# Mutating a minibinder against a CENP-V/GFA domain-containing protein

The target is a CENP-V/GFA domain-containing protein from Alphaproteobacteria.

Target sequence: MVHRLNGGCHCGAIGLELSLPRPPEEEIIGACQCSFCRKHNARTVSDPKATARLAVYEPAHLQRYRFGLTASEVVLCSRCGVYVAMLMVEDDGAWTTINIDALDERARFTKPAEPRDFSGEALEGRRERRKARWTPTELVGWPEEGS

Starting binder sequence: QRRVRARTVEEEVDFFRAFLARLLRNGGDDDFRRQGESFIRVHERHLRRQGRPEEARELARKLSAILAEAEAELARQ

Predicted starting complex, target first:
């Protein structure tokens, strides 16, 4: 059974859909320990068997923040301040790990968050891990749409 | 490889209803019409880019009607 969830930022500029292959209560939750994620105390979900859609309705409010090795970027709304997801865009697709608190159904994610430390990864290993573990994602209303 | 299943028009309608409900819950009624129109425009264009122009027209018609109904309900409150 597919479990369809919806979310986005607070002001509506960025929309999010997540289709899970299992109930949210069964999803493993991550808590990345990088300097950015620690400032947000963020809990994230990713599932390579899930699919997501990340839509931009107000391009002027899309912020794509990149730091460190810059293999991925943080998706934020610059109007309302909500951190929505981390995104990696490649020639062959897009993948996300999603801030659970951007989802309307966030309370259904009940497993304890597992701390994750990726500081020892080289760039290529980081990319390969994300393609294997993050959620395949369709981009709608983005510059990369239709790529 | 990105293998995201194509959404049906009915699935897009469901997503739009959830989007509007979220806007209302968050107290964002000052730009409600504009936000709904942006959603319609973006998703209509997305379907056209996928080579689905008949579904894009059907979606735009259905979502415009839903938005108009939602606006009328707000005016009655």
């Amino acid at each position: 059974m597919v479990h369809r969830l919806n979310g986005g930022c607070h002001c509506g500029a960025i929309g999010l859909e997540l289709s899970l292959p299992r109930p949210p209560e069964e999803e493993i939750i991550g808590a990345c320990q990088c300097s950015f994620c620690r400032k947000h105390n963020a809990r994230t979900v990713s599932d390579p068997k899930a699919t997501a859609r990340l839509a931009v309705y107000e391009p002027a409010h899309l912020q794509r923040y990149r730091f460190g090795l810059t293999a991925s970027e943080v998706v934020l709304c610059s109007r309302c301040g909500v951190y929505v997801a981390m995104l990696m865009v490649e020639d062959d697709g897009a993948w996300t790990t999603i801030n659970i608190d951007a989802l309307d159904e966030r309370a259904r994610f009940t497993k304890p968050a597992e701390p994750r430390d990726f500081s020892g990864e080289a760039l290529e290993g980081r990319r390969e891990r994300r393609k294997a573990r993050w959620t395949p994602t369709e981009l709608v209303g983005w510059p990369e749409e239709g790529s | 490889q990105r293998r995201v299943r194509a959404r049906t028009v009915e699935e897009e309608v469901d997503f739009f209803r959830a989007f509007l409900a979220r806007l209302l819950r968050n107290g964002g009624d000052d730009d409600f019409r504009r936000q709904g129109e942006s959603f319609i425009r973006v998703h209509e264009r997305h379907l056209r880019r996928q080579g689905r122009p008949e579904e894009a027209r059907e979606l735009a018609r259905k979502l415009s009607a839903i938005l108009a109904e939602a606006e009328a309900e707000l005016a009655r409150q």

All structures and binding changes described here are computational predictions, not experimental observations.

## R7I+Q50F

With R7I+Q50F, the modelled interaction gets much weaker than in the starting design. In the binder's N-terminal loop, R7 forms a salt bridge with target E17, while isoleucine only rests against target R53. On helix 2, Q50 hydrogen-bonds to target E138, but phenylalanine finds no lasting partner. Binder H46 and R49 also lose polar links to target E145. These losses probably outweigh any relief of repulsion between R7 and R53, though the mutations cannot be judged separately.

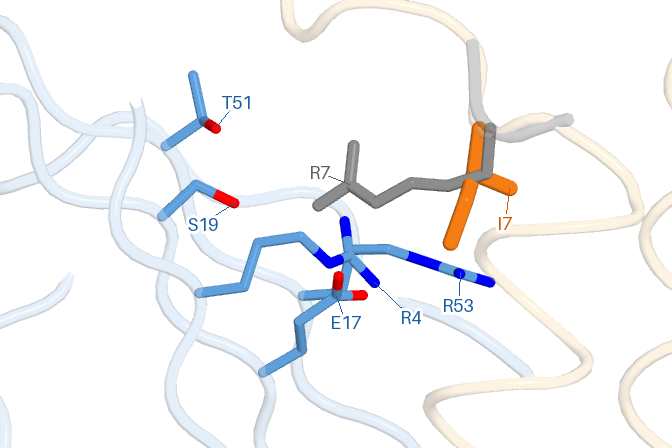
R7I near target E17, T51 and R53, with the old side chain gray, the new one orange and target residues blue. Each close-up shows one of several predicted models, with close polar atoms joined by dashes; the text follows the consensus of the predictions, so the two can differ.

## R22K+H43F

R22K+H43F underperforms the starting design in silico. On binder helix 1, lysine preserves the salt bridge to target D104 but loses arginine's hydrogen bond and packing with target G7. On helix 2, F43 gives up histidine's hydrogen bond to target Y57 and lies against target R53, A55, Y57 and V140. The broader packing apparently does not repay what the pair loses.

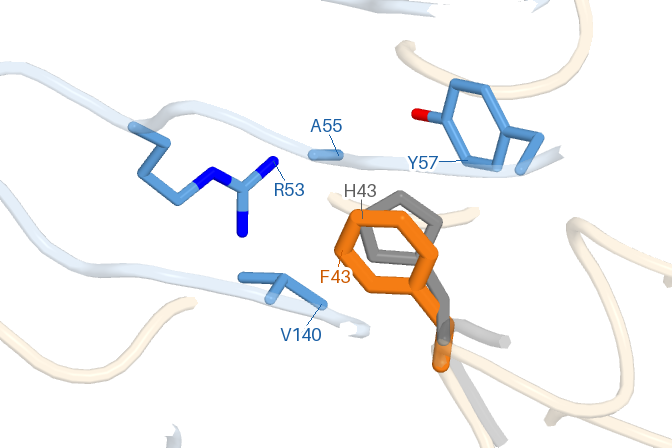
H43F among target R53, A55, Y57 and V140.

## A18L+H46N

The predicted effect of A18L+H46N is negative. Binder L18 touches target N6, as alanine does. The shorter N46 still reaches target E138 and V140 but not E145, and binder R49 loses hold of E145 too. Disruption of this helix 2 patch is the likelier cause.

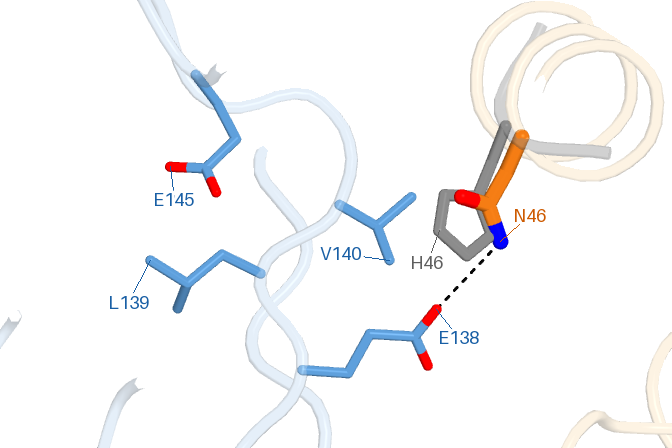
H46N beside target E138, V140 and E145.

## R3G

R3G leaves predicted binding about the same, so the starting design remains the current lead. This binder loop position only grazes target T51, and with glycine P136 as well. Neighboring V4 gains packing against target P136, without evident benefit.

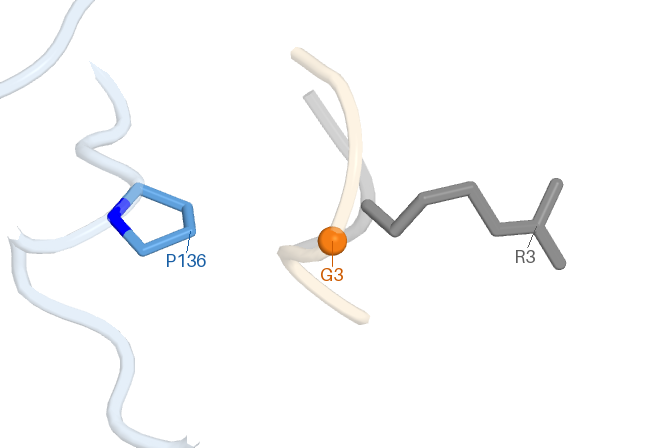
R3G near target P136.

## R49P

The R49P variant underperforms by a wide margin in silico. Binder R49 lies against target E145, pairs with its charge and hydrogen-bonds to its backbone. Proline does none of this, and binder H46 also loses its hydrogen bond to E145. Because proline lacks the backbone NH that helices rely on, distortion of helix 2 may add to the damage.

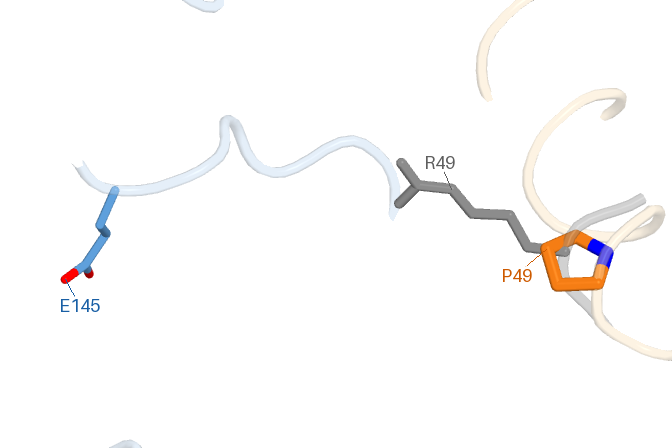
R49P beside target E145.

## F39L+V42L

F39L+V42L makes the modelled interaction much weaker. Both helix 2 positions still touch target Y57, but position 42 shifts from target V140 to G141. The changes spread: binder S38 loses its hydrogen bond to the Y57 backbone, and binder E11 and F15 lose packing with target R4 and N6, respectively. Despite new contacts elsewhere, the leucines seem to seat the binder less well, suggesting that shape matters as well as hydrophobicity.

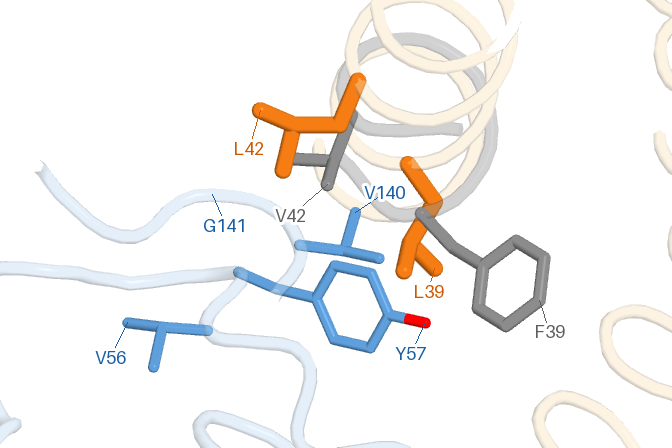
F39L and V42L with target Y57, V140 and G141.

## Q35L

Q35L has a positive predicted effect and becomes the current lead. On binder helix 2, glutamine's hydrogen bond to the backbone of target C11 gives way to leucine packing against target G12. Glycine leaves its backbone accessible, and covering it with a nonpolar group may cost less than stripping water from a glutamine.

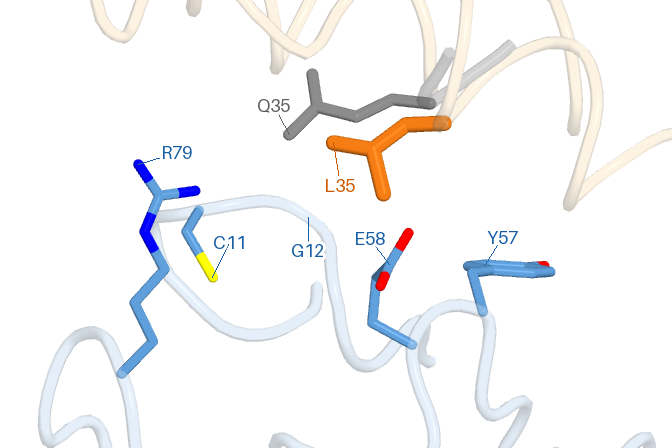
Q35L near target C11, G12, Y57 and E58.

## R22T+S38F

Adding R22T+S38F to the current lead has a strongly negative predicted effect. Binder T22 hydrogen-bonds to target D104 but loses the salt bridge and the contacts with target G7. Binder F38 stays against target Y57 without serine's hydrogen bond to its backbone. A large ring may fit poorly there, although this pair alone cannot establish that.

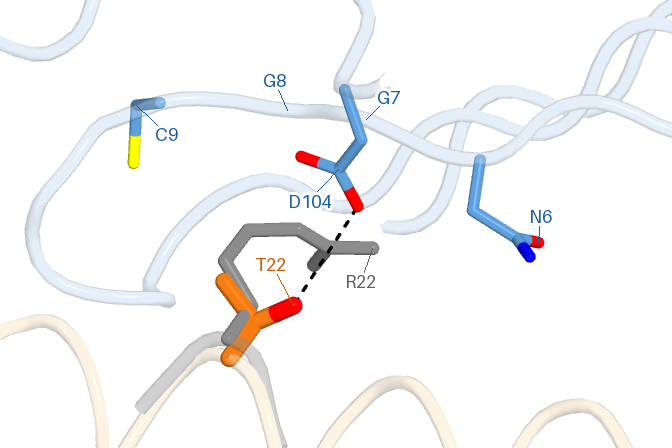
R22T near target G7 and D104.

## R22N

On its own, R22N is neutral in silico and is not kept. Like threonine, asparagine hydrogen-bonds to target D104 and gives up target G7. Binder R25 loses its salt bridge to D104 as well. Since these losses are tolerated, S38F becomes the stronger suspect in the previous variant, though threonine could carry its own cost in a helix.

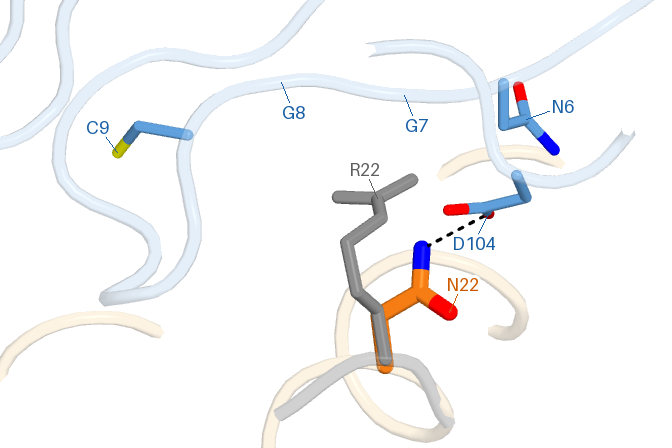
R22N near target G7 and D104.

## R3G on the Q35L background

In the presence of Q35L, R3G again makes no appreciable difference to the modelled interaction. Binder G3 merely brushes target T51 and P136, and the arginine it replaces has little contact to lose. The current lead is unchanged.

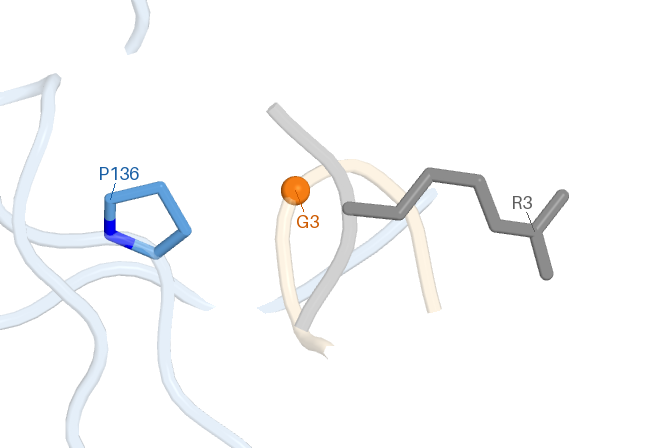
R3G beside target P136.

## E12D

The modelled interaction gets stronger with E12D, which joins Q35L in the current lead. Either acid on binder helix 1 forms a salt bridge with target R53, but aspartate is one methylene shorter. Binder R7 now packs against R53 and binder H43 against target V140, while binder F15 leaves target N6. The shorter, less flexible side chain may hold the charge pair in a geometry that suits its neighbors.

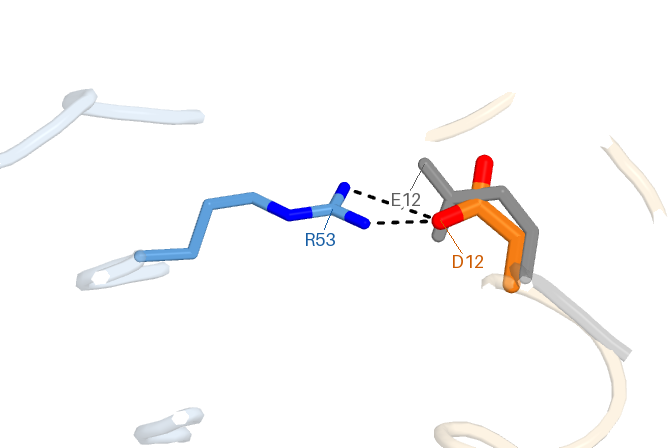
E12D facing target R53.

## F19Y

F19Y performs about as well as the current lead in silico and is set aside. The ring on binder helix 1 still sits against target G12 and Y57, and tyrosine adds a hydrogen bond to the G12 backbone. However, binder L35 loses its packing with G12, and binder D29 its salt bridge with target R79. Gain and losses may cancel.

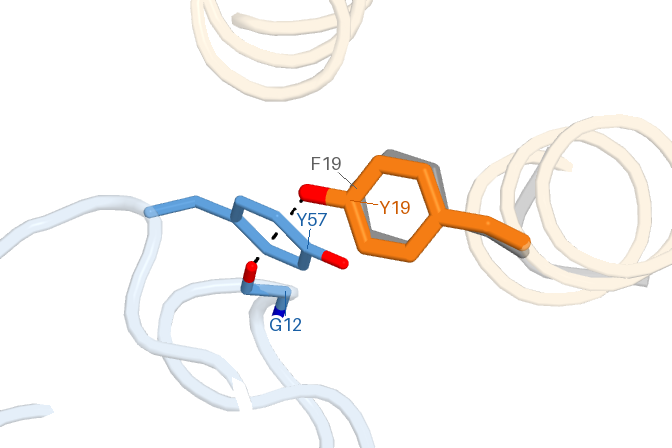
F19Y with target G12 and Y57.

## A18H

The predicted effect of A18H is negligible, so alanine stays. Both residues touch target N6 from binder helix 1, and the larger histidine finds no further partner. The salt bridge between binder D29 and target R79 disappears without an evident penalty.

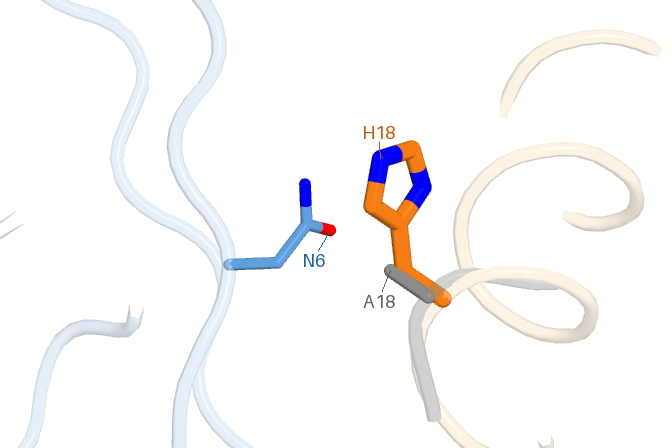
A18H beside target N6.

## V4A+S38A

V4A+S38A leaves the modelled interaction essentially unchanged and is not adopted. Trimming binder V4 removes its packing with target T51, P136, T137 and E138. Binder A38 still touches target Y57 but loses the hydrogen bond, and binder D29 again parts from target R79. The serine hydroxyl thus looks dispensable, so any harm from S38F more plausibly comes from bulk.

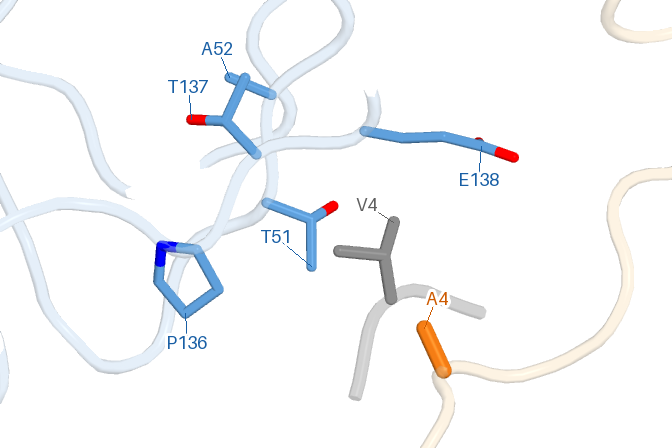
V4A near target T51, P136, T137 and E138.

## R22H+R25M

R22H+R25M roughly matches the current lead in silico and does not replace it. Both helix 1 arginines surrender their salt bridges to target D104. Binder H22 instead hydrogen-bonds to D104 and the backbone of target C9 while lying along target G7 and G8, and binder M25 rests against D104. This patch appears to accept hydrogen bonding and packing in place of charge pairing.

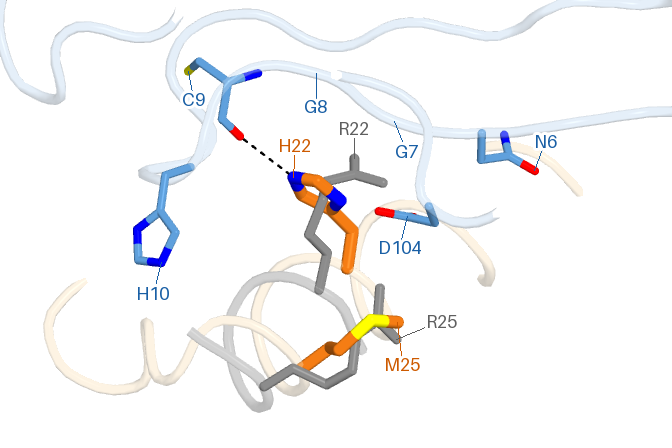
R22H and R25M around target G7, G8, C9 and D104.

## V4A

Alone, V4A also has a neutral predicted effect, and valine is retained. Alanine in the binder loop again makes no persistent contact where valine touches target T51 and P136 through E138. A side chain can look well packed yet contribute little, perhaps because ordering a terminal loop has its own cost.

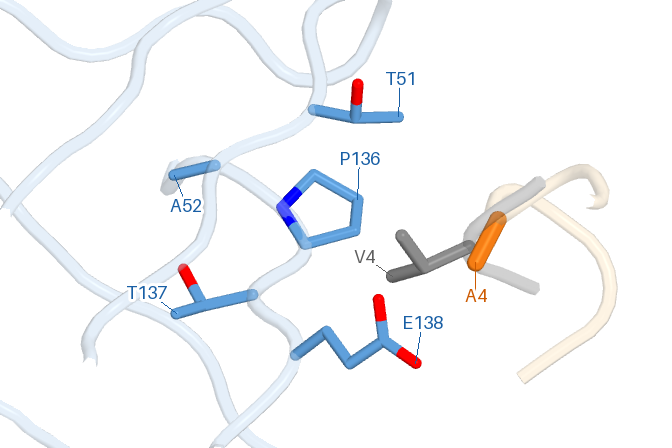
V4A with target T51, A52 and P136 through E138.

## D29N+R45K

Predicted binding holds steady with D29N+R45K, and neither helix 2 mutation is carried forward. Binder position 29 trades its salt bridge with target R79 for a hydrogen bond to the backbone of target C11, possibly an even exchange. Binder R45 only skims target G141 and E145, so little seems lost when lysine fails to engage them.

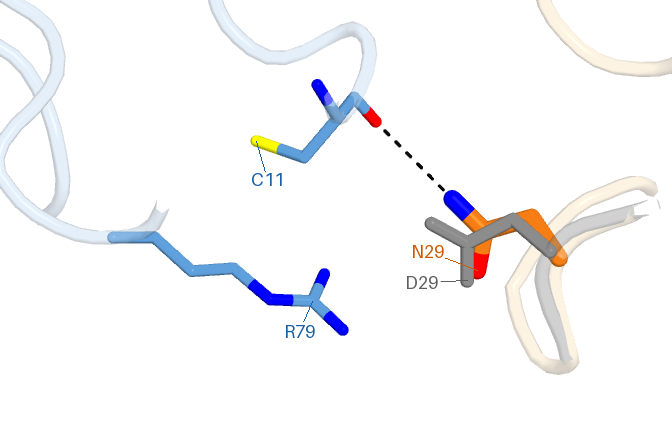
D29N near target C11 and R79.

## Q1N+G28I

Q1N+G28I outperforms the current lead in silico and takes its place. In the loop between binder helices 1 and 2, G28 has no stable target contact, whereas isoleucine packs against target C11. The binder's first residue stays peripheral, moving from faint contact with target G146 and S147 to faint contact with D92 and G93. Binder D29 loses its salt bridge to target R79. The new nonpolar contact is the more plausible source of the gain, but neither mutation is tested alone.

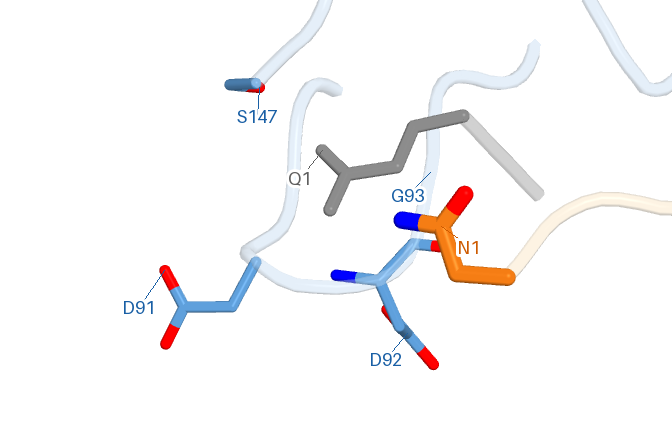
Q1N near target D92, G93 and S147, with the old binder superimposed on the new pose.

## R2K+L35F

R2K+L35F produces no clear change in the modelled interaction and is not kept. Neither arginine nor lysine at binder position 2 holds on to the target here. Binder F35 covers target C11, G12 and A13, where leucine touches G12 and E58, and binder R49 regains a salt bridge with target E145. Either hydrophobic side chain seems adequate over G12.

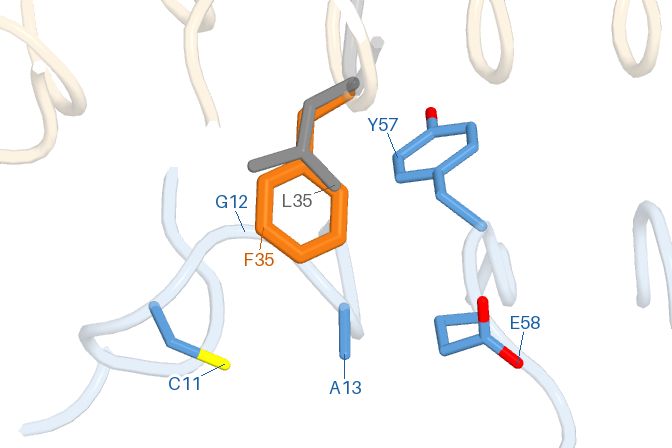
L35F among target C11, G12, A13 and E58.

## Q1N+E12D+G28I+Q35L

The best design overall carries Q1N+E12D+G28I+Q35L. It far outperforms the starting design in silico, and its interface is predicted with confidence.

Final binder sequence: NRRVRARTVEEDVDFFRAFLARLLRNGIDDDFRRLGESFIRVHERHLRRQGRPEEARELARKLSAILAEAEAELARQ

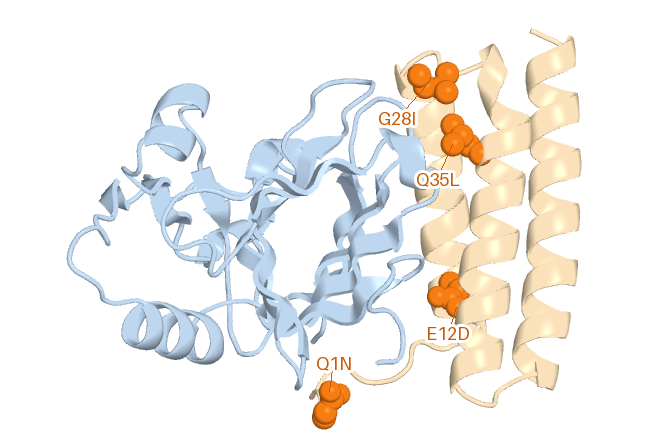
The final complex, with the target pale blue, the binder pale orange and the side chains of Q1N+E12D+G28I+Q35L as orange spheres.

## What this target wants from a binder

The predictions favor nonpolar cover for the target loop at C11 and G12: leucine or phenylalanine at binder position 35, and probably isoleucine at 28. Opposite target R53, they prefer aspartate to glutamate at binder position 12.

Around target Y57, they favor keeping the cluster of binder F19, F39, V42 and H43, with tyrosine acceptable at 19 and a small residue at 38. They also favor preserving the polar contacts with the target's acids: binder R7 with E17, and binder H46, R49 and Q50 with the E138 and E145 patch. Much of this evidence comes from paired mutations, so individual contributions remain uncertain.

Binder positions 3, 4 and 18 tolerate the single mutations tried, and positions 22 and 25 can meet target D104 without salt bridges. The changes to avoid, according to the predictions, are proline at 49, leucines at 39 and 42 together, and probably a bulky ring at 38, a shorter side chain at 46 or hydrophobic replacements at 7, 43 and 50.